The target is a bacterial Fido domain-containing protein with the sequence: MSPRFLSLAEVLEFHEDLLRSFGGKPGIRDLALLESAVVMPQSGSGQEYFHEFPFGMAAAYAYHIAQNHAFVDGNKRTALATALVFLEINGHPVLGGEAELEAATRRVASGKLDKDGFASILEKTYKLCKGGT

The starting antibody Fv, numbered sequentially along each chain, is: VH: DVQLQESGPSLVKPSQTLSLTCSVTGDSITNNPLSWIRKFPGNRLEYMGYVHFLGVKIYNPSLKSRISITRDTSKNQYYLDLNSVTTEDTATYYCANTIRDYWGQGTLVTVSA VL: DIVLTQSPATLSVTPGNSVSLSCRASQSIGQFLHWYQQKSHESPRLLIKFTSQSVSGIPSRFSGSGSGTDFTLSINSVETEDFGMYFCQQVYDLPLTFGGGTKLEIK

Predicted starting complex, target first:
């Protein structure tokens, strides 16, 4: 299954909506860092991606958006939302675990959790919540 | 059992705002996304928009200037507002969790003078 | 917008026979296509997700295939409860769009 990646324009829409809902100052602190974060999940060599589909790629969105601090405000919320929307549009909806995922995103942002660790948390949460259907 | 139910006026005048409520029972909306979908006379379906449980909204670009999808987690409800309606907005409106395939029964809204 | 063209518009079938419904996309959408059934006075019901993935509670006589631009819903041994409207939906790009539908009716 070929991944459907999220574009810079889509991530910017998410950020704008989240600021409207939760507050914070608008603006992009560093556009180049934001572009880098958004393209990282599809990075690869030859015919292979560096990040595994789908949870490795979702974690790459969250990790690089949260770590790069490319927005003035809303980096953590945008990071998590982008990862979860990526999973959902690619047939892996995470339908719960908001508190655990927000805590994990804070750990990513503070350097206490790496991409592989976040990917594992996303996959575990997906599997736990999938049984609710 | 999860149930979704649309409610609101069945008749709205042109230029007014169409406002609908989707009430959810049997599950909390805090962990669920929701879509609004409408069916026009003649069986054409249109995807109107979506709200993720983290608050991210995605709207059909053709409606983006007129549509608002919101929610109130304390009431376990979602809301659709569609501004400046015309007779072309006459349709049956559905709220749906398309991930879990839960749909309301649909509510017919007629826009007429 | 990605246009989905469903054919035929109406398909008449005797119960017990098998049918195939076509959905064609105006551009490649990979496997990002769902199939819905809608009977009279009911809400849509998801039959197949992502081209060919089964949905819990849907009879095994429903199956999906295709990729890119050409997609098929197959119903083996049609039952009287299967009559109604069938819609494809692309979930590849915004706006998400539906096909115009195929009406499955008794011959």

All structures and effects on binding described here come from computation, and none has been measured experimentally.

The first variant combines heavy H52R in CDR-H2 with light F50N in CDR-L2 and is predicted to weaken binding greatly. In the starting design, which serves as the parent, heavy H52 rests against the target's helical residues L84 and V85, while light F50 lies against target M1 and G91. The variant cannot be placed reliably on the target. Charged or polar replacements may suit these largely nonpolar patches poorly, but neither substitution can be blamed alone, and both are discarded.

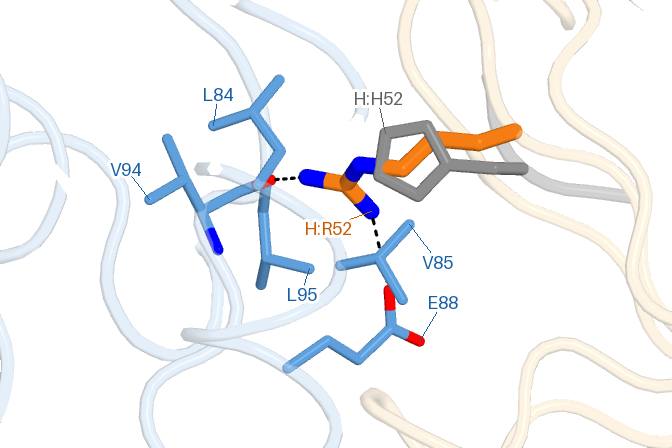
Heavy H52R near target L84, V85 and E88, with the old side chain in gray, the new one in orange and target residues in blue. Each close-up shows one of several predicted models, with close polar atoms joined by dashes; the description keeps to bonds found in a majority of the models.

Heavy G55Y, in CDR-H2, is expected to hurt binding severely. The glycine only grazes target S21, whereas the tyrosine packs against S21 and F22. Heavy H52 also gains a hydrogen bond to target E88, and heavy F53 a contact with target L84. These gains do not explain the result; the loop may need the backbone freedom of glycine, which is retained.

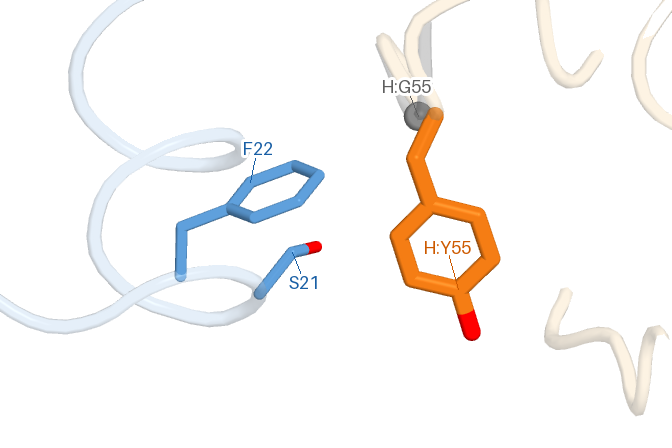
Heavy G55Y beside target S21 and F22.

With light F32G in CDR-L1, the modelled interaction gets much weaker. The phenylalanine covers M1 and R4 in the target's N-terminal loop, and without it no dependable binding arrangement emerges. Removing the side chain probably sacrifices this packing and may loosen the CDR. The parent is unchanged.

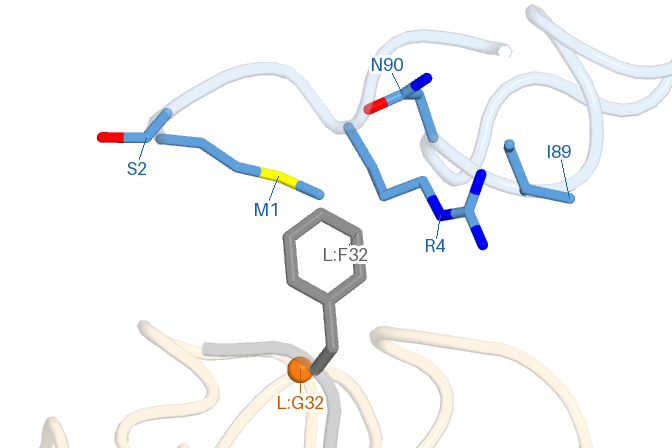
Light F32G, superimposed on the parent's pose, near target M1, R4 and N90.

Heavy P33S, in CDR-H1, is predicted to boost binding. Proline packs against target L95, whereas serine forms a hydrogen bond to the helical target residue E88, against which heavy Y50 stops packing. A small hydroxyl group seems well suited to this carboxylate, enough to outweigh the lost packing. This variant becomes the parent.

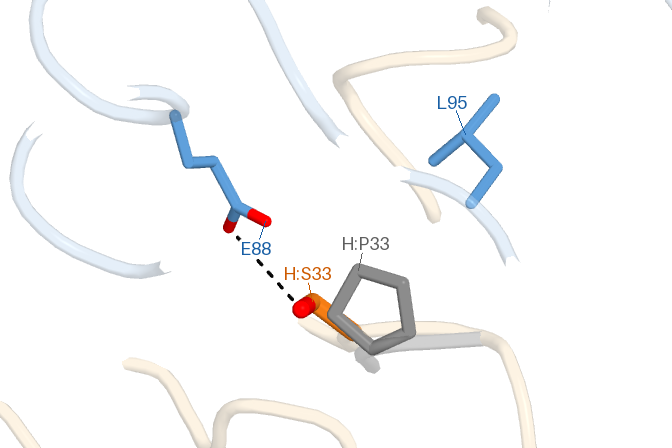
Heavy P33S with target E88 and L95.

Two CDR-H2 substitutions, heavy F53Y and I58L, together have a positive predicted effect. In the parent, heavy F53 contacts target L84 and V94. Tyrosine gives up L84 but stays against V94 and hydrogen bonds to its backbone. Leucine at heavy 58 preserves the contact with target F14 and also reaches E10. Although heavy N31 loses target G96 and light F50 loses target M1, the new hydrogen bond, the reshaped packing or both may more than compensate. Both substitutions are carried forward.

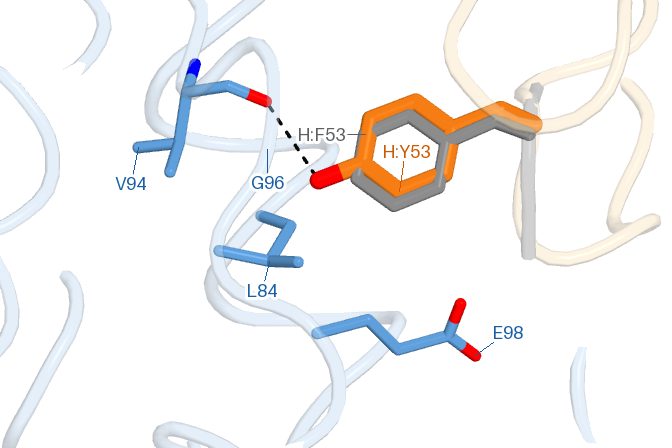
Heavy F53Y among target L84, V94, G96 and E98.

Heavy L34V, in CDR-H1, is predicted to diminish binding and is not kept. Neither residue makes a persistent contact with the target, so the interface offers no direct explanation. The shorter, beta-branched valine may give poorer support to the loop that presents heavy S33.

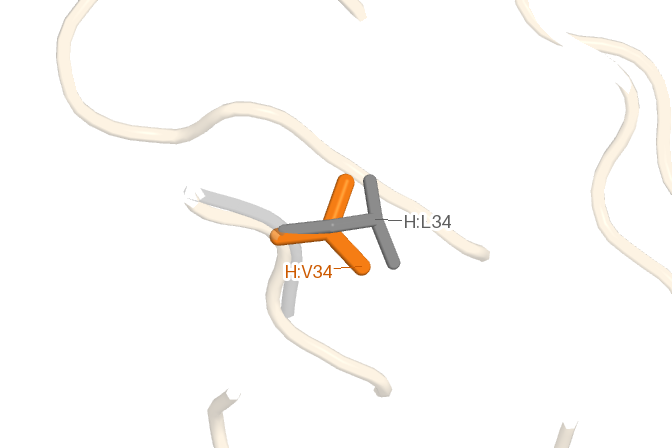
Heavy L34V, with no target residue near enough to be drawn.

Light F32L is expected to help binding. The phenylalanine, which in this parent lies against target M1 and N90, gives way to a leucine that packs against target R4. Light F50 regains target M1 and heavy N31 meets target L95, although light D93 now sits close to the similarly charged target E10. Given the result with glycine, this position appears to benefit from a hydrophobic side chain without requiring a ring. The leucine joins the parent.

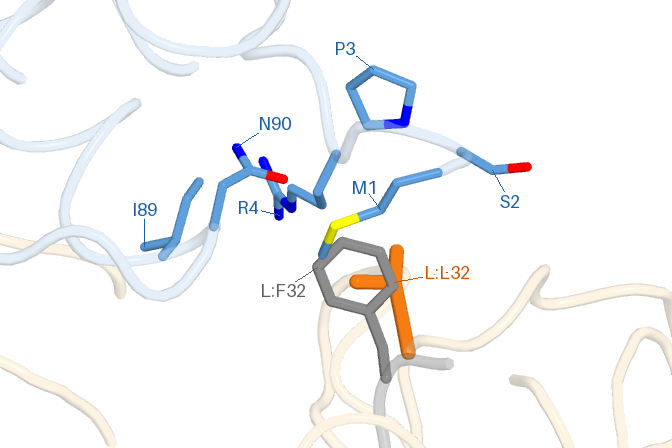
Light F32L beside target M1 to R4, I89 and N90.

When heavy S33R is paired with heavy Y53Q, the modelled interaction gets far weaker. Arginine replaces the serine's hydrogen bond with a salt bridge to target E88, and glutamine leaves target V94 to pack against and hydrogen bond with E98. Heavy H52 gains a hydrogen bond to target E88, but heavy N31, light L32 and light F50 lose their packing against target L95, R4 and M1, respectively. The bulk of arginine or the loss of the tyrosine ring could be responsible, and neither substitution is adopted.

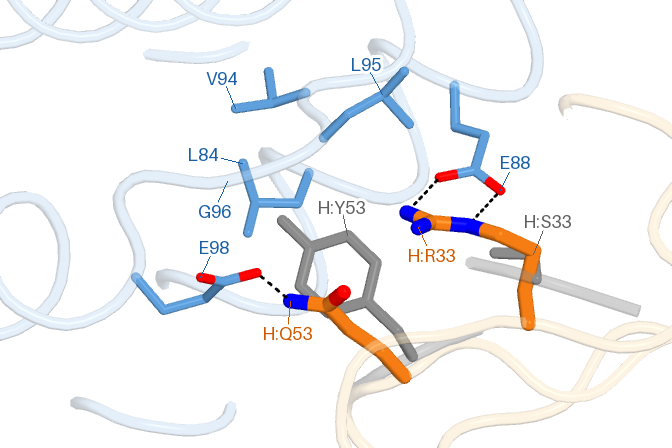
Heavy S33R and Y53Q with target E88, V94, L95 and E98.

For light G30R in CDR-L1, the predicted effect is negative. Glycine hardly reaches target S2, while arginine packs against it and hydrogen bonds to the backbone of target P3. The added contacts leave the decline unexplained, though ordering a long side chain or restricting the loop may carry a cost. Glycine stays.

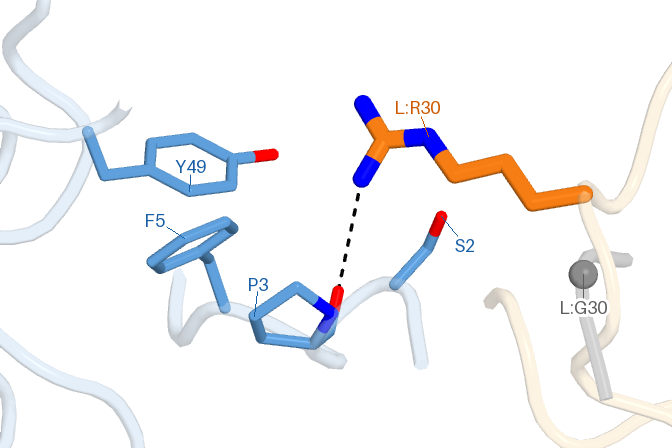
Light G30R near target S2, P3, F5 and Y49.

Heavy L58M, together with light L94F in CDR-L3, is predicted to diminish binding sharply. Methionine keeps the contact with target F14 but exchanges E10 for L6. Light L94 brushes target R4 and E10, and the phenylalanine brushes only R4. A hydrogen bond to target E88 is lost at heavy Y50 and gained at heavy H52, while light F50 parts from target N90. Either replacement might disturb its neighbours, and the pair is dropped.

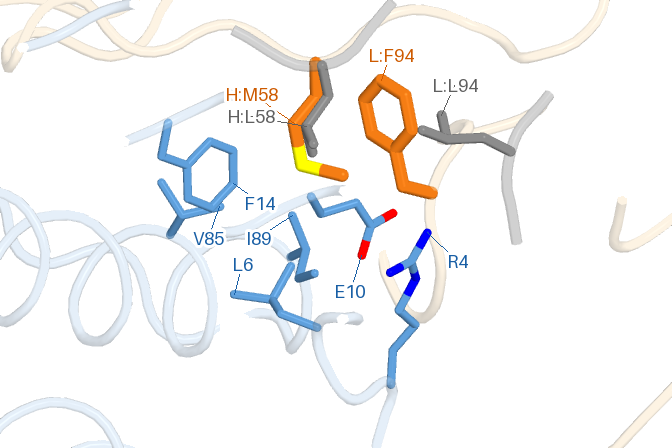
Heavy L58M and light L94F with target R4, L6, E10 and F14.

A variant carrying heavy I99Q in CDR-H3 and the reversion light L32F is expected to hurt binding greatly. Glutamine packs against target E88 and P93 as isoleucine does, but brings a polar amide to the nonpolar proline ring. The restored phenylalanine contacts target M1 instead of R4. Heavy H52 again replaces heavy Y50 in bonding to target E88, and heavy N31 and light F50 lose target L95 and M1. Because the reversion undoes an earlier gain, the cost of glutamine itself is uncertain. The parent stands.

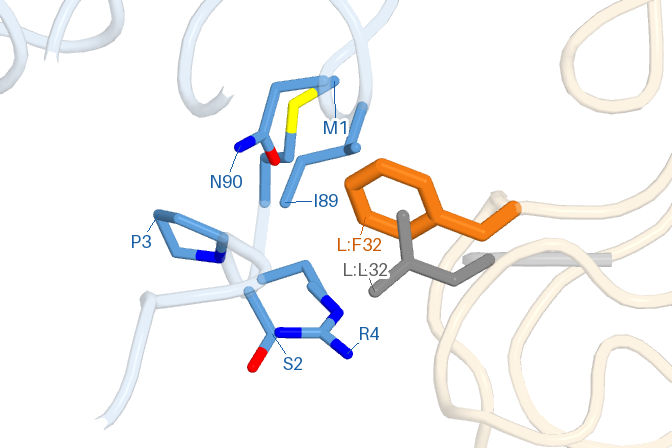
Light L32F near target M1, R4, I89 and N90.

Heavy L54D, in CDR-H2, has a strongly negative predicted effect and is rejected. The leucine nestles against target A81, L84 and E98, whereas the aspartate variant yields no trustworthy model of the complex. A carboxylate here would plausibly forfeit hydrophobic packing, resist burial and repel target E98.

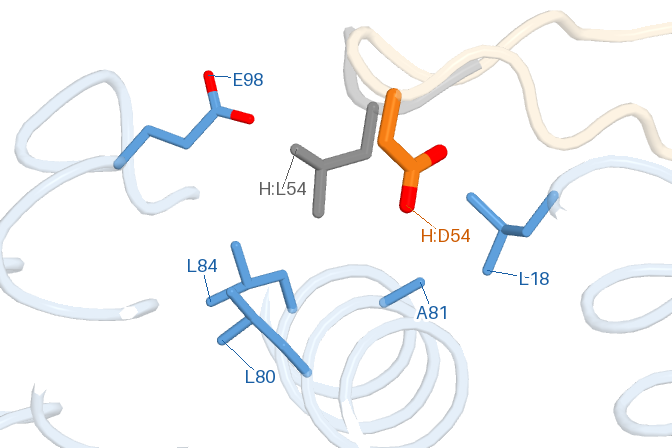
Heavy L54D, overlaid on the parent's pose, among target L18, L80, A81, L84 and E98.

Heavy V56I, in the same loop, is predicted to weaken binding markedly. Both side chains contact target F14, L18 and A81, yet with isoleucine, heavy N31, L54 and L58 lose their packing against target L95, E98 and E10, respectively. Valine may already fill this hydrophobic site, so that an extra carbon shifts the surrounding residues. It remains in the parent.

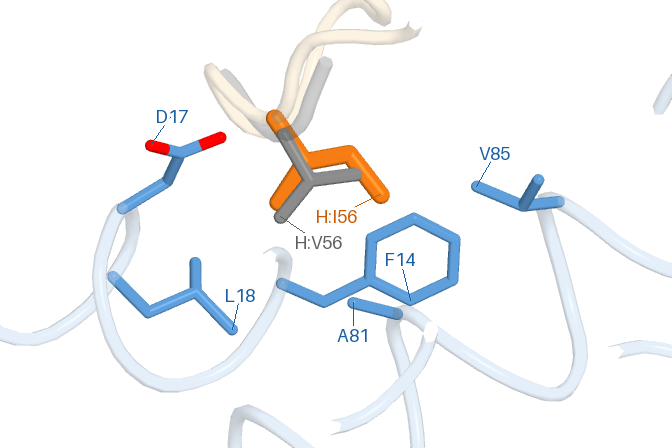
Heavy V56I with target F14, D17, L18, A81 and V85.

With light L94F alone, the modelled interaction gets much weaker. The ring only skims target R4 and lacks the leucine's marginal contact with E10. Elsewhere, heavy K57 gains a salt bridge to target D17, and heavy L58 and I99 reach target I89 and L95, but heavy L54 loses target L84 and E98 and heavy N31 loses target L95. The larger residue appears to rearrange the interface unfavourably, which could also account for its earlier result alongside heavy L58M. Leucine is kept.

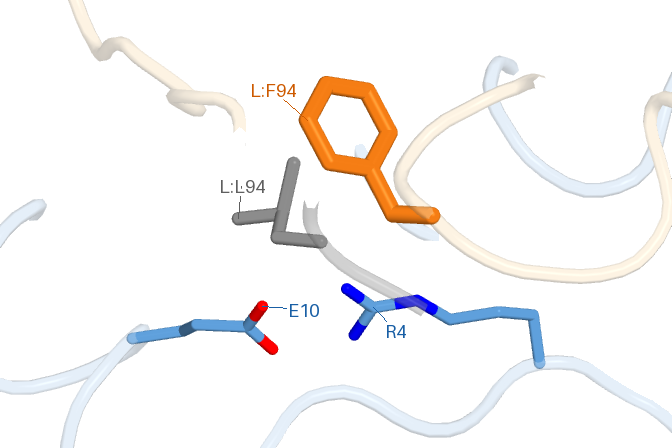
Light L94F beside target R4 and E10.

Combining heavy V56I with light F50W is predicted to diminish binding severely. In the parent, heavy V56 sits against target F14, L18 and A81, and light F50 against target M1, N90 and G91. The variant's placement is too uncertain to assign new contacts. Tryptophan may be too large, but heavy V56I is already damaging alone, so its partner cannot be judged separately. Neither is carried forward.

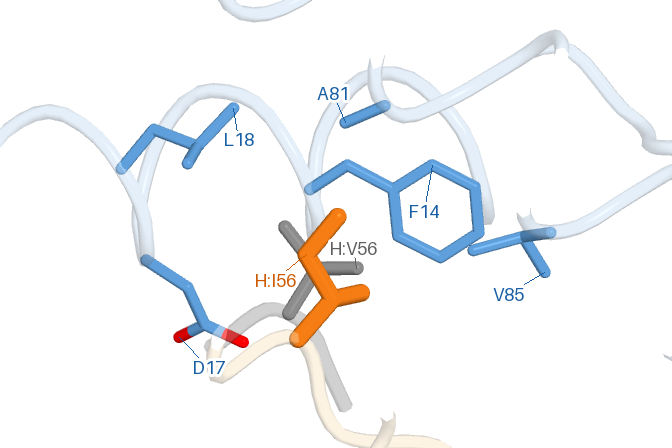
Heavy V56I in the variant that also carries light F50W, with target F14, L18 and A81.

The best design overall carries heavy P33S, F53Y and I58L together with light F32L. Its interface is modelled with confidence, and its predicted binding is far stronger than that of the starting design. Its sequence is: VH: DVQLQESGPSLVKPSQTLSLTCSVTGDSITNNSLSWIRKFPGNRLEYMGYVHYLGVKLYNPSLKSRISITRDTSKNQYYLDLNSVTTEDTATYYCANTIRDYWGQGTLVTVSA VL: DIVLTQSPATLSVTPGNSVSLSCRASQSIGQLLHWYQQKSHESPRLLIKFTSQSVSGIPSRFSGSGSGTDFTLSINSVETEDFGMYFCQQVYDLPLTFGGGTKLEIK

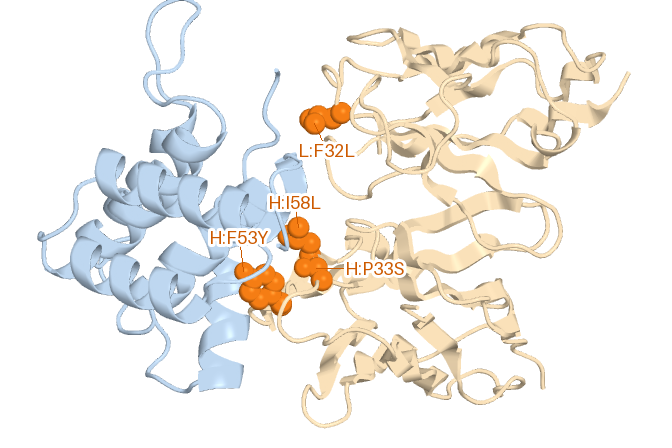
The whole final complex, with the target in pale blue, the binder in pale orange and side chains that differ from the start as orange spheres.

Against this target, the predictions favor a closely fitted CDR-H2 on the hydrophobic helical surface formed by target F14, L18, A81, L84 and V85. Histidine at heavy 52, leucine at heavy 54 and valine at heavy 56 cover this surface, with leucine at heavy 58 extending toward target E10. Neutral hydroxyl-bearing residues suit the neighbouring polar groups: heavy S33 and Y50 bond to target E88, and heavy Y53 to the backbone of target V94, although the benefit of heavy Y53 is seen only jointly with heavy L58. Heavy I99 supplies aliphatic packing at target P93, and heavy K64 pairs with target E13. At the target's N-terminus, the preferred arrangement is a medium-sized hydrophobic residue at light 32 against target R4, with light F50 covering target M1, N90 and G91.

The predictions disfavor a negative charge at heavy 54, extra bulk at heavy 56 or light 94, removal of the side chain at light 32, shortening of heavy L34, and large residues in place of heavy G55 or light G30. They tend to reward modest substitutions that preserve the existing fit, and an added contact, hydrogen bond or salt bridge does not by itself signal stronger predicted binding.